The binder covers an acidic face of a thioredoxin domain-containing protein from Lactobacillales, where two helices meet the edge of a sheet and glutamates surround a small hydrophobic patch. All structures and effects described here are computed, not measured.

Target sequence: MEKNNENGMLIPQTLEEFASLVETGTHVFYFTADWCGDCVYLKPHLADIVATFPKIDFVEINRDKFIEACESMQIFGIPSLVIVRDGQEVARFVDKNRKTKGEVLSFLHTYL

Starting minibinder: MKKERQIRRYRLDLRILLSRVKSGKPPEKYTIRGPDGKIIEISARFKSKKDKRKLIRKLKKLDKALSQ

Backbone model:
Amino acid sequence: MEKNNENGMLIPQTLEEFASLVETGTHVFYFTADWCGDCVYLKPHLADIVATFPKIDFVEINRDKFIEACESMQIFGIPSLVIVRDGQEVARFVDKNRKTKGEVLSFLHTYL
Amino acid sequence: MKKERQIRRYRLDLRILLSRVKSGKPPEKYTIRGPDGKIIEISARFKSKKDKRKLIRKLKKLDKALSQ
């Protein structure tokens, strides 16, 4: 099934697993890539961000490994976040800008 | 193998579009890779709650047909 990364985020292995996470439960999808300096900037803070919301399952989507998920979600900038609750998108923080820990926490506190 | 992947991708696109339509903030247009692999552009605009419900039912019906 899913694997967890070093920050405790789920990593879906198939399109079916990704779709299932969209359809049920409350998930924060974190979109990243291997070739992303802005993602490296946020990376040291991911564990703290995840720990702030212990009832929420965070999901990592790597564009380089899972381009179909990014295309389907229309993710055109990274890092980006999308919150989905029981098959309904709640909010998204999608753009090409670098994002700070504070900005990400503010977004998550607003919509979670 | 390739057809199975195309169907799985189509179902994903339908579910994502459905999630955004339900949010009330769908994109003006959405690109779906169809079950034959061809690109389909869909206008997800709706003017009323009635049209929104009709679109939701249509998308759910299409997805269910592919689940067997």

The binder's first helix lies across this face. Its L12 and I16 sit on the patch around target F18, its arginines reach the glutamates, and Y30, on a neighboring strand, meets target S72 and Q74. Each trial mutates the working design, the best binder so far.

## Trial 1: R9E/S19N

Binder R9 packs against target E68 and forms a salt bridge with E71, while S19 rests on target Q88 and shares a backbone hydrogen bond with E89. It would seem that R9E/S19N leaves predicted affinity far lower, with no reliable docking. A carboxylate facing glutamates is a plausible cause, though S19N may contribute.

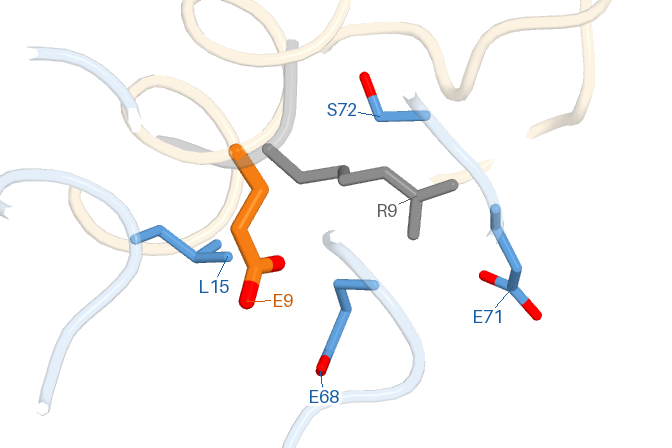
R9E overlaid on the earlier pose near target E68 and E71, with the old side chain gray, the new one orange and target residues blue. In every panel, a dashed line is a polar contact in that particular model; the description keeps to bonds found in a majority of the models.

## Trial 2: K22R/I39P

Binder K22 lies against target Q88; I39, in the second strand, has no stable target contact. The computed effect of K22R/I39P is favorable, and this becomes the working design. R22 keeps the Q88 packing and adds a hydrogen bond to the target's G87 backbone, which its longer side chain may reach more easily. P39 stays off the interface but could share the credit.

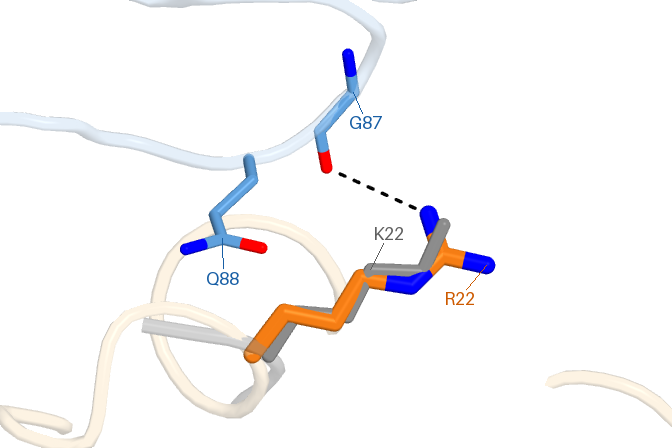
K22R beside target G87 and Q88.

## Trial 3: R9D/I16R/S19R/K29R

Besides R9 and S19, this changes I16, which packs on target F18, V22, S72 and M73, and K29, which grazes target Q74. For this variant, predicted affinity declines sharply, and the model cannot place the binder confidently. Burying arginine in the hydrophobic patch is probably costly, as is turning an acid toward the target's glutamates.

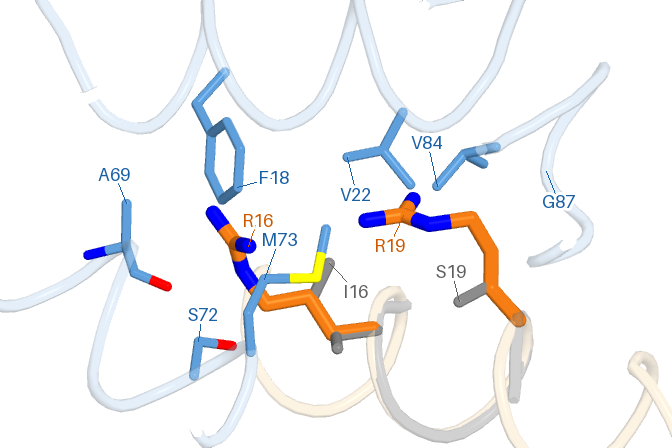
I16R and S19R overlaid on the earlier pose near target F18, V22, M73 and G87.

## Trial 4: D13L/S23H

Binder D13 hydrogen-bonds to target S72, and S23, just past the helix, touches target E89. Applied to this binder, D13L/S23H is predicted to be highly detrimental, leaving no dependable pose. Leucine cannot make that hydrogen bond, and histidine may crowd the sheet edge.

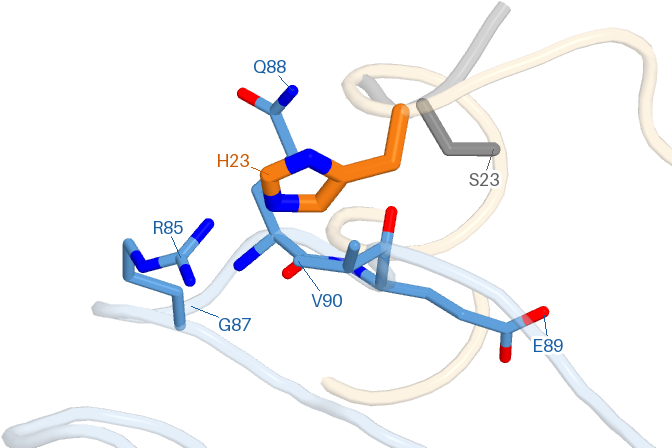
S23H overlaid on the earlier pose near target Q88, E89 and V90.

## Trial 5: R8L/I16N/S19L/R22K

Binder R8 pairs with target E16, I16 occupies the patch, S19 meets the sheet edge, and R22 bonds to the target's G87 backbone. With these mutations, modelled binding worsens greatly and the placement becomes uncertain. The working design once had lysine at 22 and still docked, so I suspect the others, particularly a polar asparagine on the patch.

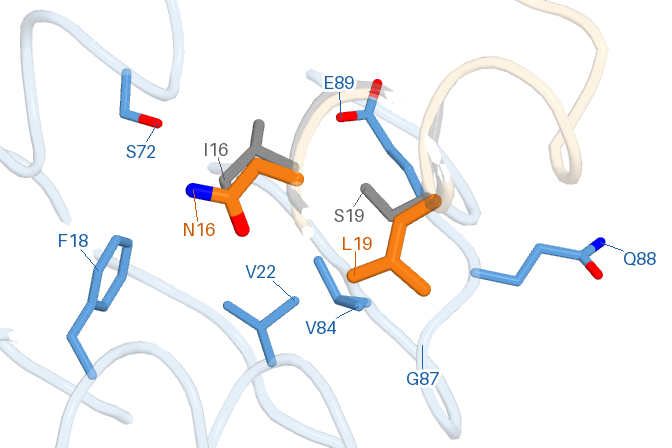
I16N and S19L overlaid on the earlier pose near target F18, V22, Q88 and E89.

## Trial 6: R20K/R33M

Binder R20 hydrogen-bonds to target Q74 and forms a salt bridge with E89, despite the like charge of target R92 nearby. R33 only brushes target E71. In the prediction, R20K/R33M lowers affinity steeply and yields no convincing complex. Lysine keeps the charge but may be unable to span both partners; removing a positive charge at 33 could also matter.

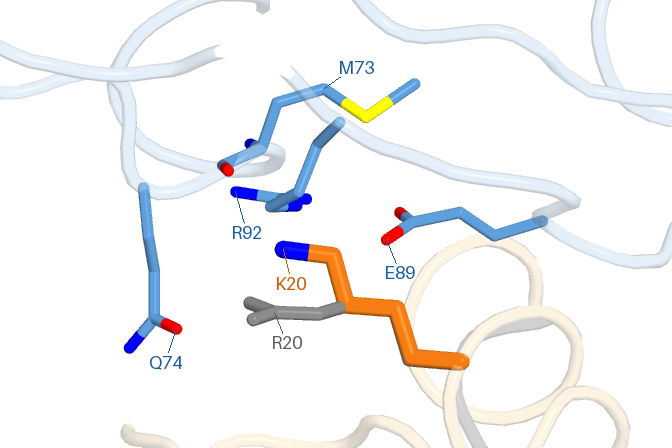
R20K overlaid on the earlier pose near target Q74, E89 and R92.

## Trial 7: R20Y/S23T

Both binder residues touch target E89, R20 through its salt bridge and S23 by packing. R20Y/S23T appears to leave predicted affinity much lower, without a trustworthy pose. Tyrosine cannot replace the charge pairing, and threonine's extra methyl may add to the problem.

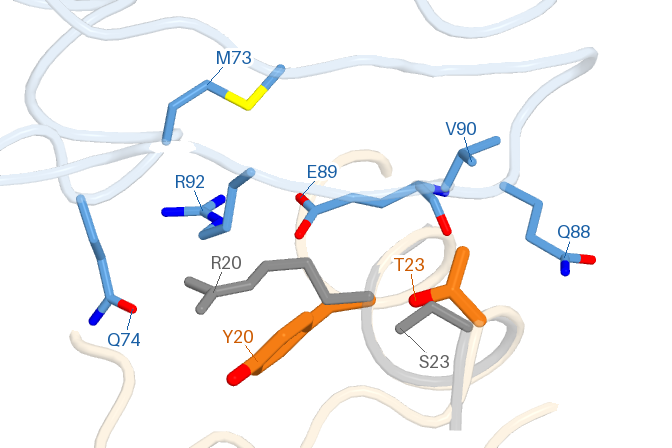
R20Y and S23T overlaid on the earlier pose near target Q74, Q88 and E89.

## Trial 8: R9Q/L12G/S19N/K29Y

Binder L12 packs on target F18, A19 and S72. R9 pairs with target E71, S19 lies along the sheet edge, and K29 is peripheral. The computed effect is strongly unfavorable, and docking is unresolved. Glycine removes a central hydrophobic side chain and tends to loosen helices, making it the leading suspect among the four.

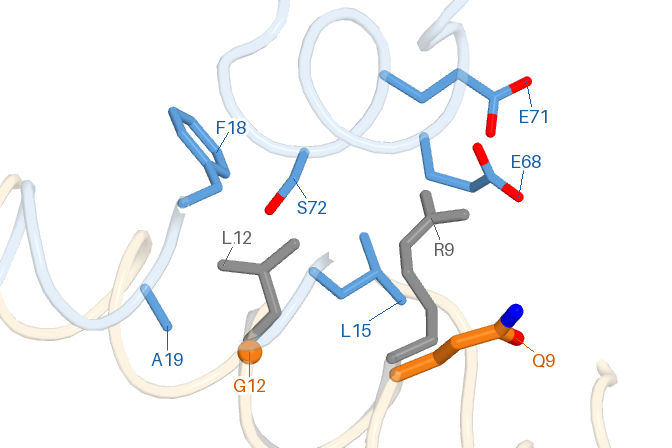
R9Q and L12G overlaid on the earlier pose near target F18, A19, E68 and E71.

## Trial 9: D13E/R20D

Binder D13 bonds to target S72, and R20 links target Q74 and E89. For D13E/R20D, predicted affinity falls a long way, with no credible pose. Aspartate at 20 would repel E89, which probably outweighs any attraction to target R92. The longer acid at 13 cannot be judged separately.

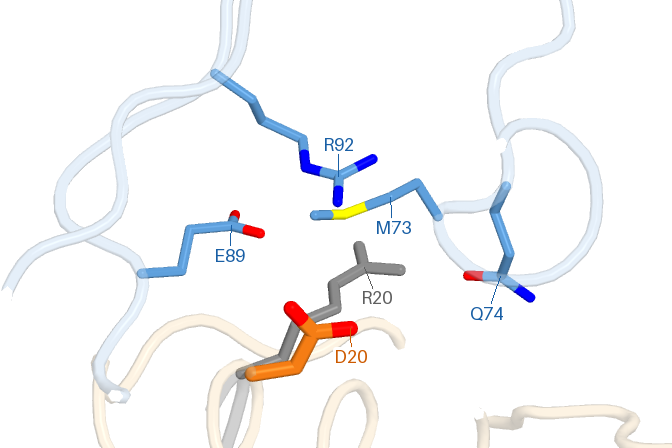
R20D overlaid on the earlier pose near target Q74, E89 and R92.

## Trial 10: D13A/Y30L

These binder residues converge on target S72. D13 hydrogen-bonds to it, while Y30 bonds to it, backbone included, and packs on both S72 and Q74. D13A/Y30L is predicted to be detrimental, though the binder still docks.

A13 barely reaches S72, and L30 makes no lasting contact. The helix's contacts shift too: R9 trades its salt bridge from target E71 to E68, L12 exchanges target S72 for A69, I16 loses target V22, and R8 gains target L15. The bonds to S72 seem to help position the helix without being essential for docking.

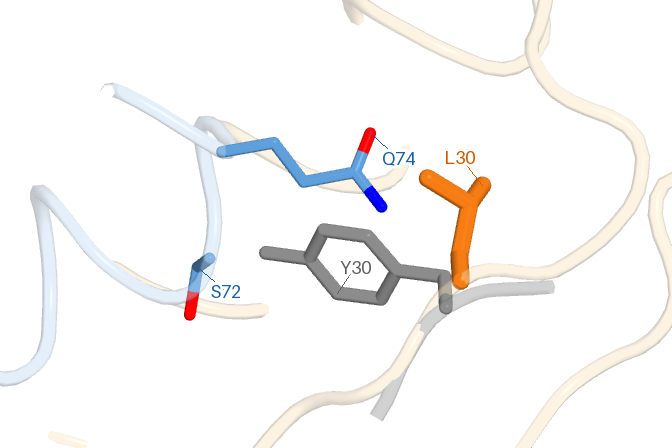
Y30L beside target S72 and Q74.

## Trial 11: L12Q/S23N

Binder L12 sits on target F18 and A19, and S23 against target E89. Here modelled binding worsens drastically, and no pose is well supported. Glutamine is near leucine in size, but its amide would likely be poorly satisfied on the patch. S23N may also contribute.

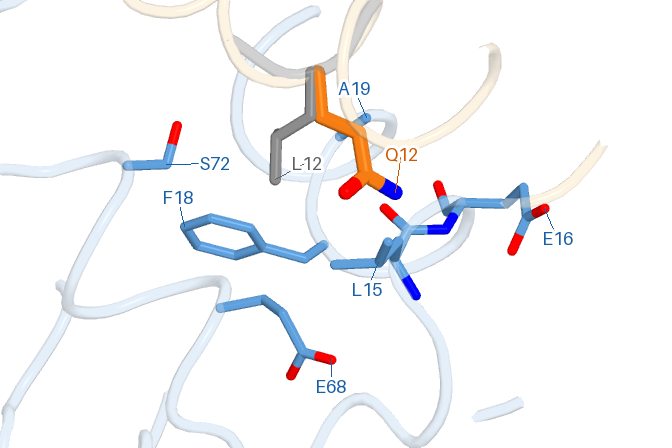
L12Q overlaid on the earlier pose near target F18, A19 and S72.

## Trial 12: L12A/D13N/R22L/P27N

L12 covers the patch, D13 bonds to target S72, R22 to the target's G87 backbone, and P27 skims target Q74. Together these mutations lower predicted affinity severely and leave the binder's position in doubt. Alanine probably underfills the patch, while leucine at 22 has no side-chain hydrogen bond to offer.

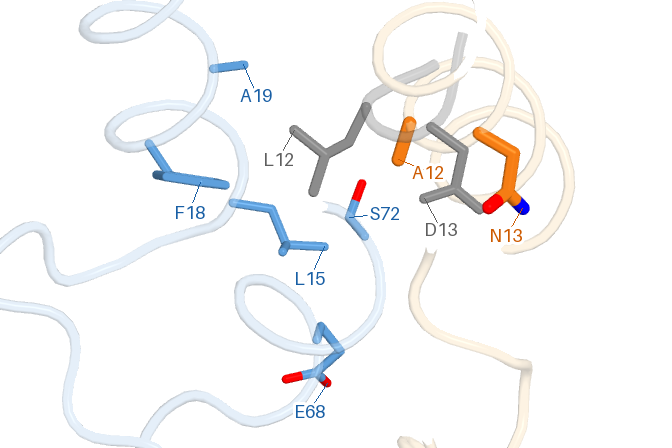
L12A and D13N overlaid on the earlier pose near target F18, A19 and S72.

## Trial 13: L12K/I16D

These two binder residues, a helical turn apart, both pack on target F18 and S72. It would seem that L12K/I16D leaves computed affinity far lower, with no reliable complex. The new charges could pair with each other, but stripping their water against a hydrophobic surface is likely too expensive.

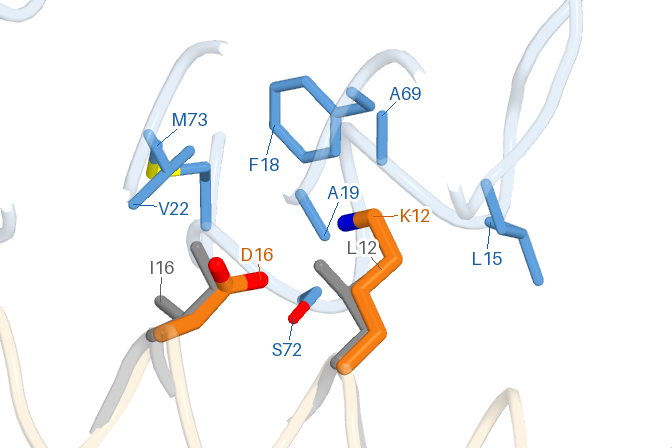
L12K and I16D overlaid on the earlier pose near target F18, A19, V22 and M73.

## Trial 14: L14I/S43A/F46Q/K52R

None of these binder residues steadily touches the target. L14 is in the first helix, S43 in the second strand, F46 in a loop and K52 in the second helix. The predicted effect is strongly favorable, and this becomes the working design.

The new side chains also stay off the target, and R9 loses its packing on target E68, so the contacts do not explain the gain. The binder's own fold may be better supported, but no single mutation can be credited.

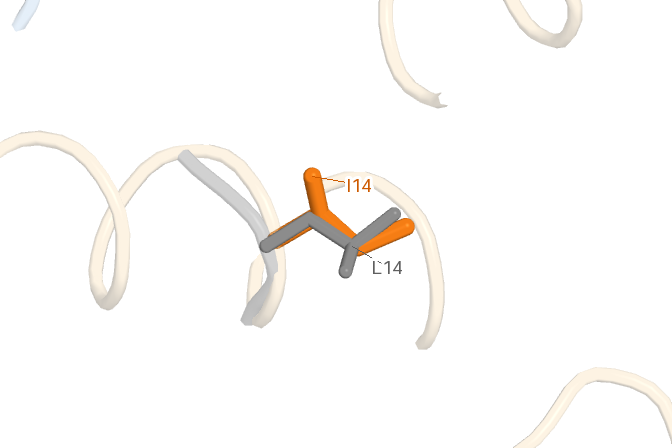
L14I, with no target residue close enough to be drawn.

## Trial 15: R9N/D13H/I16V/P27Q

Binder R9 pairs with target E71, D13 bonds to target S72, I16 fills the patch, and P27 lightly touches target Q74. For this variant, predicted affinity drops heavily, and the pose is no longer dependable. Several losses may add up, since asparagine lacks the charge, histidine changes the bonding geometry and valine covers less surface.

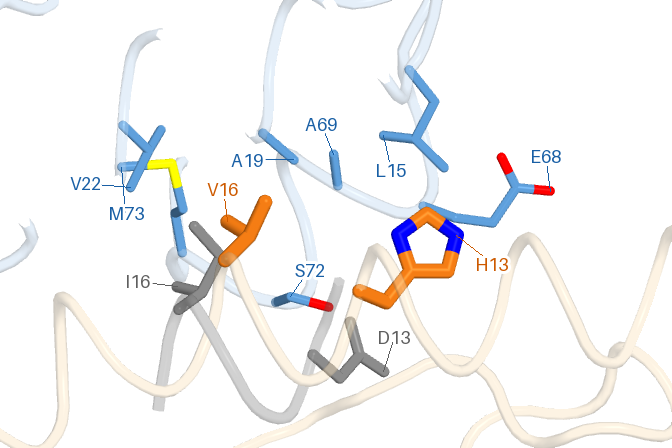
I16V and D13H near target V22, S72 and M73.

## Trial 16: K61R/K64R

Both lysines lie in the binder's second helix without persistent target contacts. K61R/K64R is predicted to be detrimental to binding. The arginines find no steady partners either, and the charge is unchanged, so the interface offers no explanation.

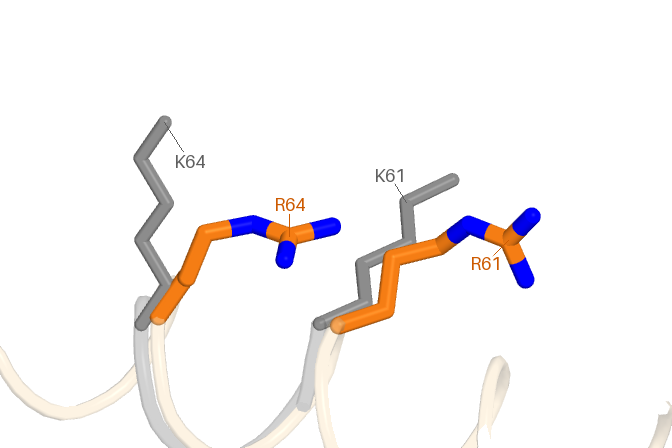
K61R and K64R, with no target residue near enough to be shown.

## Trial 17: R9A/R20Y

Binder R9 forms a salt bridge with target E71. R20 forms one with target E89, bonds to Q74 and now also packs on R92. With R9A/R20Y, modelled binding worsens greatly, although a pose survives.

A9 just brushes target E68, and Y20 only grazes target M73, G87 and E89. Binder L12, R15 and I16 lose packing on target A19, E23 and S72 respectively, while R8, L12 and S23 gain it on target L15, E68 and Q88. Losing both salt bridges probably lets the helix slip.

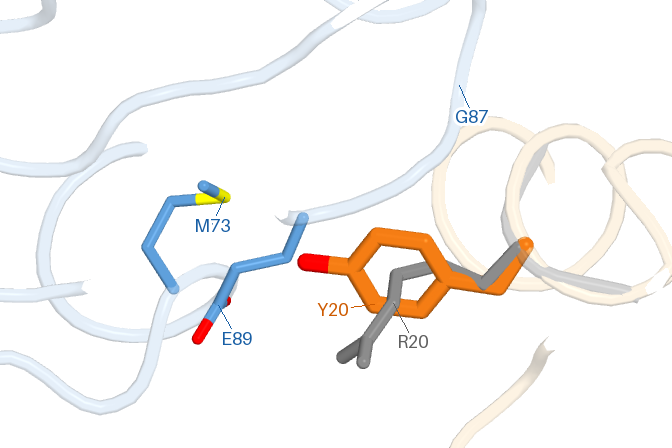
R20Y near target M73, G87 and E89, with the old binder overlaid on the new pose.

## Trial 18: R11K/I16V/R20L/R22A

Binder R11 barely meets target E16, I16 sits on the patch, and R20 links target Q74 and E89. R22 now hydrogen-bonds to target Q88 and the D86 and G87 backbone. These mutations lower predicted affinity markedly, with no secure placement. Leucine and alanine would give up the side-chain bonds at this end of the helix, and valine may loosen the packing.

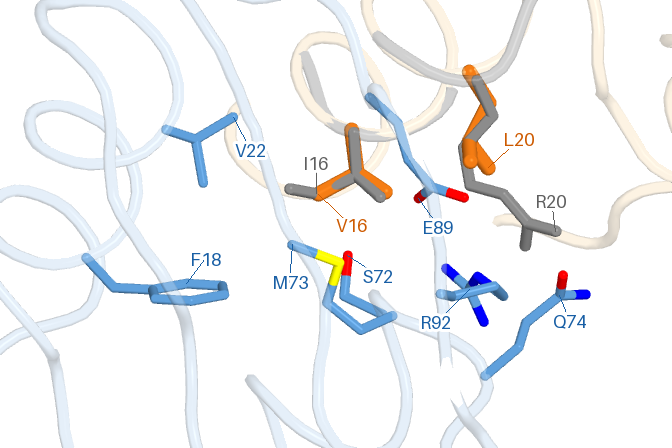
R20L and I16V overlaid on the earlier pose near target F18, V22, Q74 and E89.

## What the target wants

The best design comes from trial 14 and carries L14I/K22R/I39P/S43A/F46Q/K52R. It is predicted to bind far better than the start, with a confidently modelled interface.

Final sequence: MKKERQIRRYRLDIRILLSRVRSGKPPEKYTIRGPDGKPIEIAARQKSKKDRRKLIRKLKKLDKALSQ

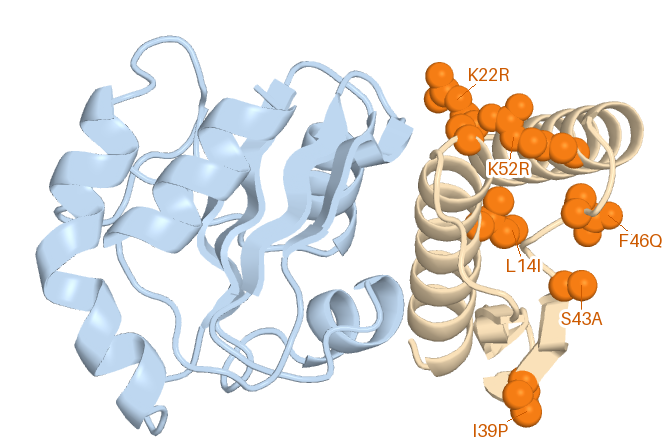
The final complex, with the target pale blue, the binder pale orange and the mutated side chains as orange spheres.

Every trial combines mutations, so preferences at single positions are inferences. The predictions favor substantial aliphatic side chains at binder positions 12 and 16, leucine and isoleucine here, over target F18, A19, V22 and M73. Around these they favor arginines: R9 for target E71, R20 for target Q74 and E89, and R22 for the target's D86–G87 backbone. Binder R15, never mutated, pairs with target E16 and E23.

They also favor keeping binder D13 and Y30 bonded to target S72, and small serines at 19 and 23, where the binder runs close to target E89. Avoid smaller, polar or charged residues on the patch, acids facing the glutamates, and replacing R20, even with lysine. Positions away from the interface deserve attention too, since changes there move predicted binding in both directions.